User: What surface does this minibinder cover on its target, a bacterial DUF4442 domain-containing protein?

Target: MTINPRKLNAFLMFKLPSAYLTGVRTKYLDNDKCIVSVKHRWINQNPFKSLFWAVQGMAAELTTGALIIKKIKATNKDIAMLLVKNDASYSKKATGRITFECSEGKLIDKVIEKTIESKEGQTITLNVIGKNSDNIEVSKFSFTWSMKVRV

Starting binder: GDEYDNMSLDELLALGGVTEDQVFDFFDTGKSKNPILLRFVLRATKIMLVRLRAQLARDPGDEELQQAIRQTEAFKRAAETNLQ

Structure prediction before any mutation:
């Protein structure tokens, strides 16, 4: 099964409607990176007319989750994934269209291989940068995921 | 027959019996033999369309919202066709 942006966006519609309705959309996905976009709109803003931090968090998390889902599906193994920690910092007001990128696909490959070999739980911490249309960083995230082969 | 026809979205979710692979296959092909999945899609797309149309009314020229509505309508039609 091939995982691509179109299927992931349809998946959001049915399995994570809060992300879909607030405008979170996967725009690019390959083995190494994922890019997710969200446009600031009335429905997803904070009271000060910029993109709400939690919507940024959903979009940023999706960049990491999409890479993990794609790679797990490629193994044909039943591997559980669970987000266990996140950290965030916000450096600039988020207006217009914000893009979030995770480029650490190769690190995910290493941890999946270790998860399969050991049959024990493994963790991975992935980094995401959010940028505005002028390519200026507005936020930065890290997400720690747990992975384990189901018996 | 359709024992699922009168179930709410929450009742359908509680049954289980829909795998992620079945969901992805439906999004790719527009086809499924799983009546639980098909009824879930019908209920979810009806709800989604109400919400998306309300958003578009506030921003009528938004192409991304227009595309989301067309995609949701397409999934709704596909589910209806498969249930016939």

Advisor: It covers a hydrophobic, largely helical patch formed by the target's Ala10, Phe11, Met13, Phe14, Pro17, Tyr20 and Leu21, with lysines and arginines around the edge. The structures and binding effects described here may be plausible, but all are computed and none is measured.

User: What does p.Leu13Gln do in the binder's first helix?

Advisor: Leu13 has no lasting contact with the target. The candidate scores above the start and becomes the baseline. Gln13 makes no stable contact either, so the interface does not explain the gain.

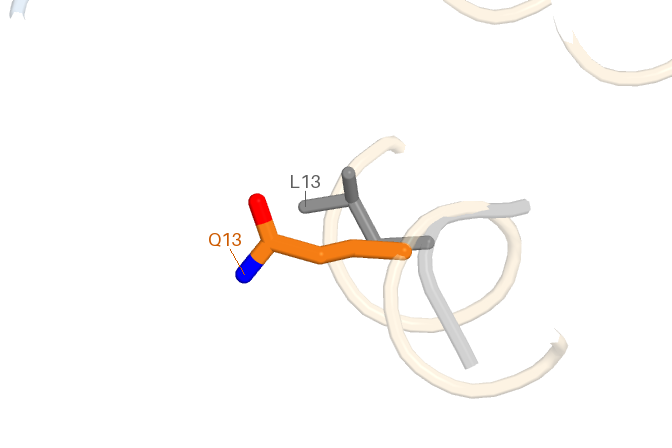
The p.Leu13Gln site, with the old side chain gray and the new one orange; target residues, blue in close-ups, are too distant to appear. Only one of the repeated predictions is pictured each time, with dashes for its possible hydrogen bonds; the text counts only contacts that most of the models share.

User: What about p.Asp21Pro, p.Asp62Pro and p.Leu65Val together?

Advisor: Asp21, in helix 2, touches target Met1 and pairs with target Lys73. The loop residue Asp62 forms salt bridges with target Lys39 and Arg41, and Leu65, in helix 4, grazes that arginine. This candidate scores far below the baseline and is dropped. Both aspartates' bridges vanish, as does binder Glu64's to target Arg41, although binder Gln55 gains a hydrogen bond there. Lost charge pairing and a proline within a helix are plausible causes, but no replacement can be singled out.

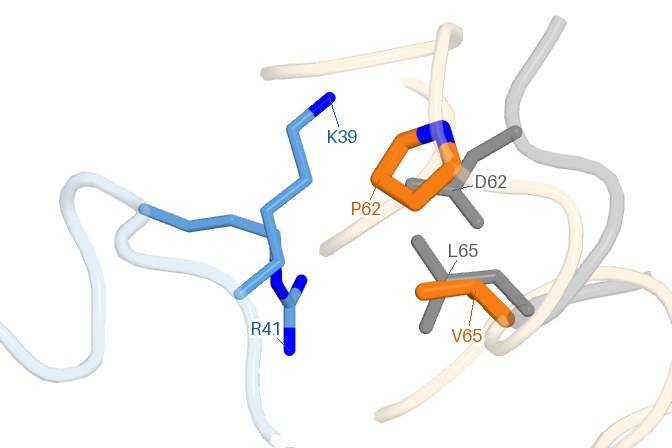
Replacements p.Asp62Pro and p.Leu65Val beside target Lys39 and Arg41.

User: And p.Leu52Gly?

Advisor: Leu52, in helix 3, rests against target Tyr20 and Leu21. Glycine scores far below the baseline, so leucine stays. No reliable bound arrangement is predicted, probably because glycine both removes hydrophobic packing and loosens the helix.

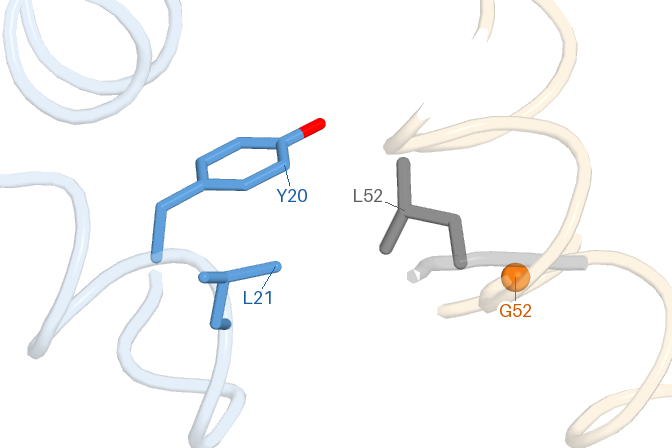
Replacement p.Leu52Gly beside target Tyr20 and Leu21.

User: How does p.Phe27Ile fare?

Advisor: Phe27, in helix 2, lies against target Ala10, Phe11 and Phe14, with a backbone hydrogen bond to target Arg6. Isoleucine scores above the baseline and is carried forward. It keeps those contacts and adds target Lys7, while binder Val23 reaches target Phe11 and binder Leu52 loses target Tyr20. A smaller hydrophobic side chain may let the helix settle differently, at least in this sequence.

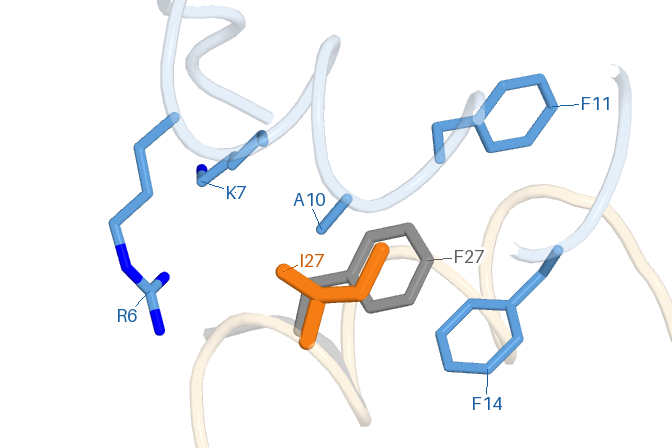
Replacement p.Phe27Ile among target Arg6, Lys7, Ala10, Phe11 and Phe14.

User: What happens with p.Ile47Glu, p.Gln71Asp and p.Thr72Ala?

Advisor: Ile47, in helix 3, makes no persistent target contact. In helix 4, Gln71 and Thr72 touch target Met13, and Gln71 hydrogen-bonds to target Tyr20. The combination scores above the baseline, and all three are kept. Glu47 stays off the target, Asp71 only brushes target Met13, and Ala72 still packs against it. Binder Asp59 gains a salt bridge with target Arg41. Extra negative charge may suit this basic site, and alanine favors helices, but the individual contributions are unresolved.

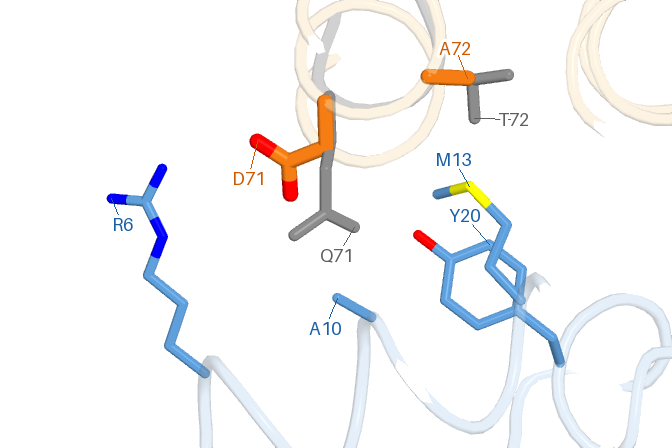
Replacements p.Gln71Asp and p.Thr72Ala near target Arg6, Ala10, Met13 and Tyr20.

User: What about p.Phe40Tyr?

Advisor: Phe40, in helix 3, sits against target Phe14. The candidate scores about level with the baseline and is not kept. Tyrosine preserves the packing and hydrogen-bonds to that residue's backbone, which perhaps only repays the cost of taking its hydroxyl out of water.

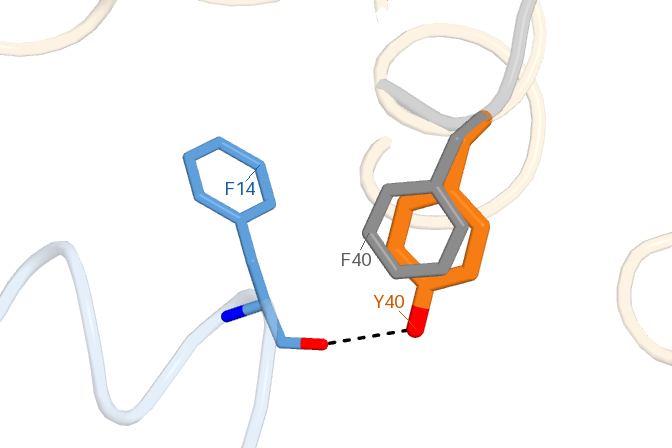
Replacement p.Phe40Tyr beside target Phe14.

User: And p.Ser8Asp, p.Arg51Leu and p.Arg58Asn together?

Advisor: Ser8 lies in a loop without stable target contacts. In helix 3, Arg51 touches target Leu21 and Arg58 touches target Trp42. The set scores much like the baseline, which stands. Leu51 keeps its neighbor, while Asp8 and Asn58 engage nothing on the target. A salt bridge forms between binder Asp28 and target Arg6, and the one between binder Glu64 and target Arg41 disappears. These effects may be small or may cancel.

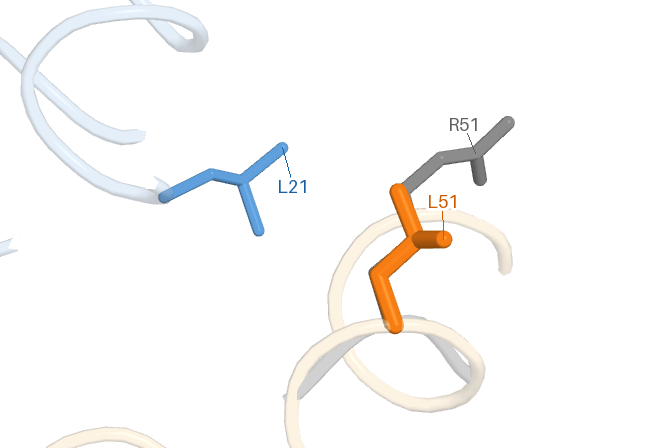
Replacement p.Arg51Leu beside target Leu21.

User: What does p.Phe40Ala do?

Advisor: It removes the ring that meets target Phe14. This candidate scores below the baseline and is set aside. Alanine no longer reaches the target, and helix 2 loses contacts with target Phe11 and Lys73 while gaining some with target Arg6. Since tyrosine is tolerated, the position seems to need a large side chain such as an aromatic ring.

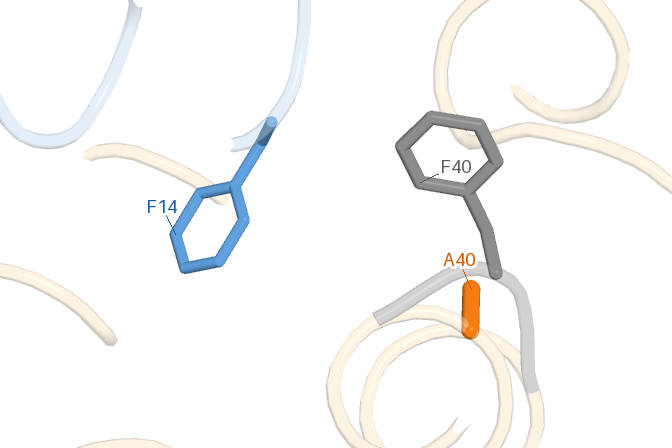
Replacement p.Phe40Ala beside target Phe14.

User: What about the reversal, p.Ile27Phe?

Advisor: Ile27 contacts target Lys7, Ala10, Phe11 and Phe14. Phenylalanine scores about even with the baseline, so isoleucine remains. Phe27 trades target Lys7 for a backbone hydrogen bond to target Arg6. Helix 1 now engages target Lys15, while binder Asp21 loses target Met1 and Lys73. Isoleucine's earlier advantage may therefore depend on the surrounding sequence.

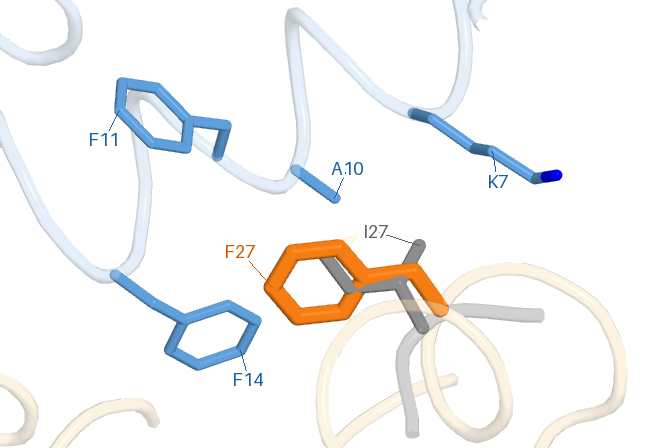
Replacement p.Ile27Phe among target Lys7, Ala10, Phe11 and Phe14.

User: How does p.Arg51Tyr compare?

Advisor: Arg51 leans on target Leu21. The candidate scores on a par with the baseline and is not adopted. Tyrosine makes the same contact, as leucine does, suggesting that nonpolar surface serves here with or without a charge.

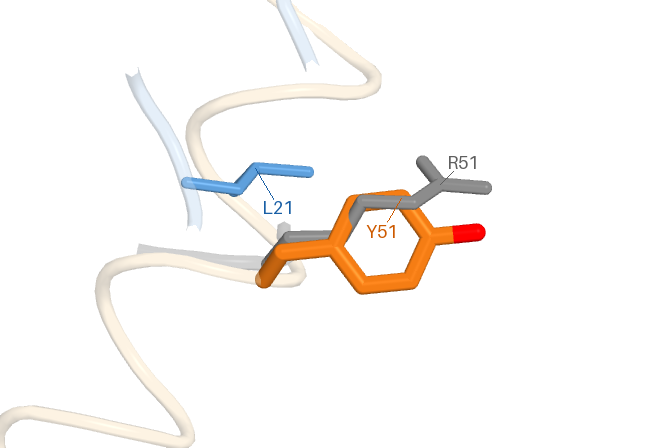
Replacement p.Arg51Tyr beside target Leu21.

User: And p.Asp28Thr?

Advisor: Asp28, in helix 2, packs against target Lys7 and forms a salt bridge with it. Threonine scores about the same, leaving the baseline unchanged. It keeps the packing without the bridge, which may be worth little because water competes for both charges.

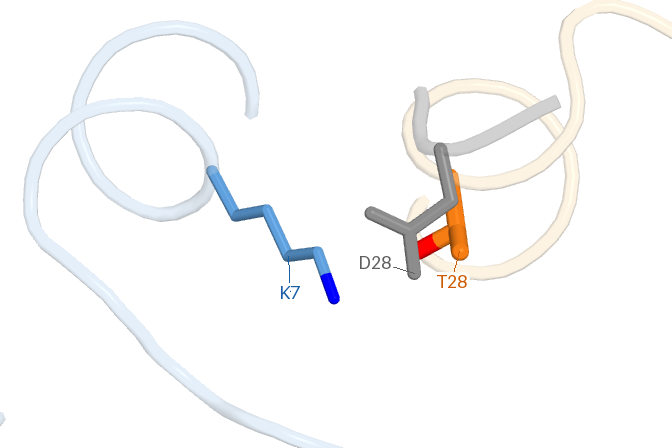
Replacement p.Asp28Thr beside target Lys7.

User: What happens with p.Arg58Ala?

Advisor: Arg58 lies against target Trp42. This candidate scores level with the baseline, and arginine stays. Alanine gives up that contact, and binder Glu64 loses its bridge to target Arg41, so neither interaction appears essential.

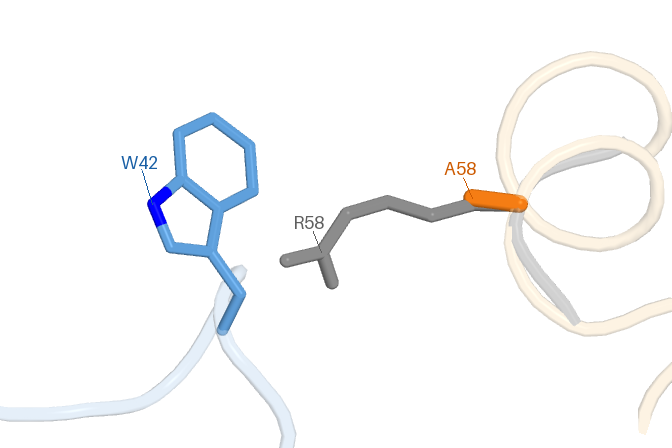
Replacement p.Arg58Ala beside target Trp42.

User: What about p.Asp71Leu?

Advisor: Asp71 only skims target Met13. Leucine scores much the same and is not carried forward. It packs against target Ala10 and Met13, but binder Phe75 loses that methionine, so one contact may simply substitute for another.

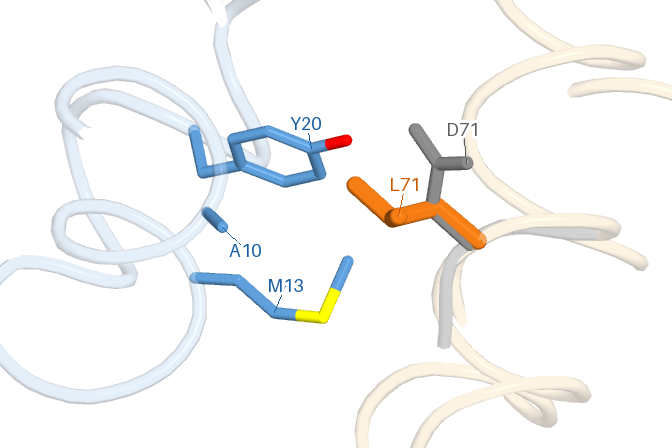
Replacement p.Asp71Leu near target Ala10, Met13 and Tyr20.

User: How does p.Asp28Ala fare?

Advisor: Asp28 pairs with target Lys7. The candidate scores about even with the baseline, which is retained. Alanine hardly reaches the lysine, supporting the inference from threonine that this bridge is dispensable.

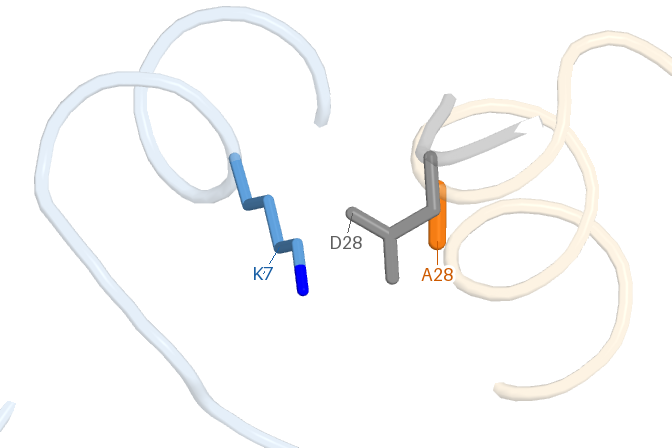
Replacement p.Asp28Ala beside target Lys7.

User: And p.Arg58Met?

Advisor: Arg58's partner is target Trp42. Methionine scores on a par with the baseline and is not kept. It preserves the tryptophan contact, but alanine does about as well without it, so this packing probably adds little.

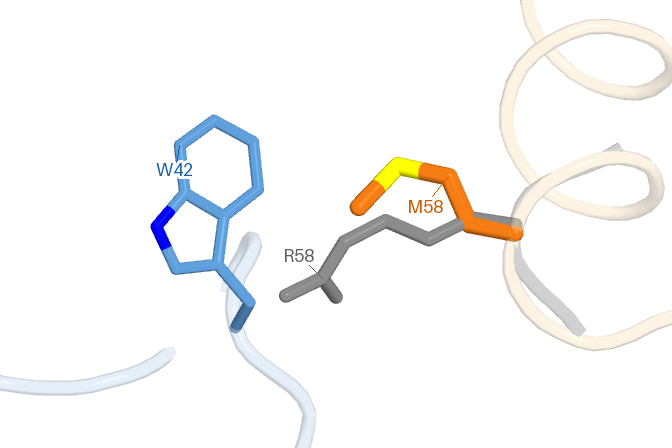
Replacement p.Arg58Met beside target Trp42.

User: What does p.Asp25Glu do?

Advisor: Asp25, in helix 2, makes glancing contact with target Met1. The candidate scores about the same, so the baseline holds. Glutamate also just grazes the methionine, its extra length apparently finding no new partner.

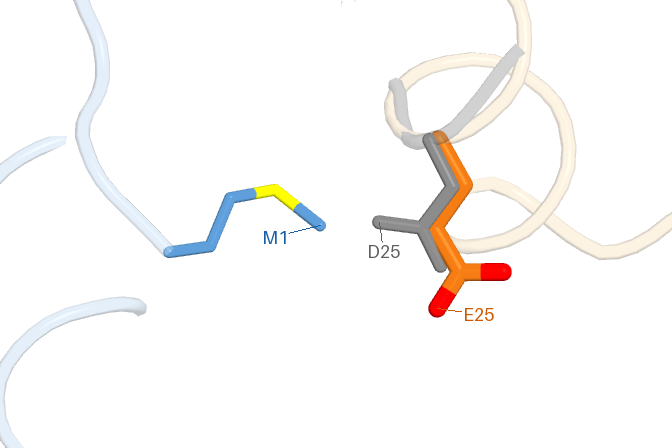
Replacement p.Asp25Glu beside target Met1.

User: Which design comes out best overall?

Advisor: The one carrying p.Leu13Gln, p.Phe27Ile, p.Ile47Glu, p.Gln71Asp and p.Thr72Ala. It scores far above the start, and its interface is predicted with confidence.

Its sequence: GDEYDNMSLDELQALGGVTEDQVFDFIDTGKSKNPILLRFVLRATKEMLVRLRAQLARDPGDEELQQAIRDAEAFKRAAETNLQ

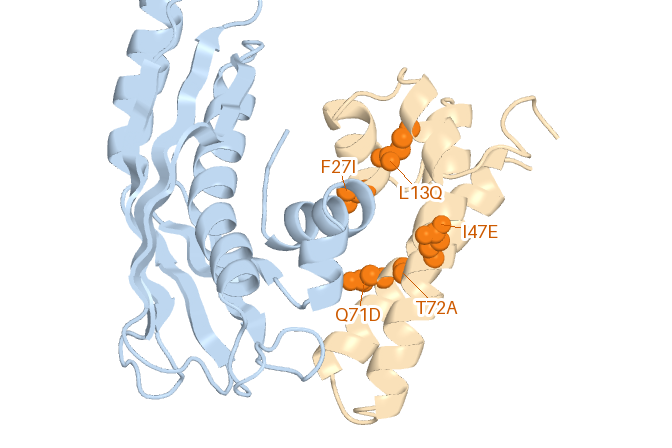
The whole final complex, with the target pale blue, the binder pale orange and side chains that differ from the start as orange spheres.

User: What does this target want from a binder?

Advisor: The predictions favor a hydrophobic center on intact helices. Binder Phe24 and a sizable hydrophobic residue at 27 cover target Phe11, an aromatic ring at 40 meets target Phe14, and binder Met48 and Leu52 cover target Tyr20 and Leu21. Binder Phe75 adds packing on target Met13 and Phe14. The roles of positions 24, 48 and 75 rest on modelled contacts alone.

Around that center, the predictions favor acidic side chains: binder Glu20 and Asp21 face target Lys73, while binder Asp59, Asp62 and Glu64 face the basic cluster around target Arg41. Binder positions 28, 51, 58 and 71 tolerate varied chemistry. The changes to avoid are glycine at 52, alanine at 40, and the combination of prolines at 21 and 62 with valine at 65.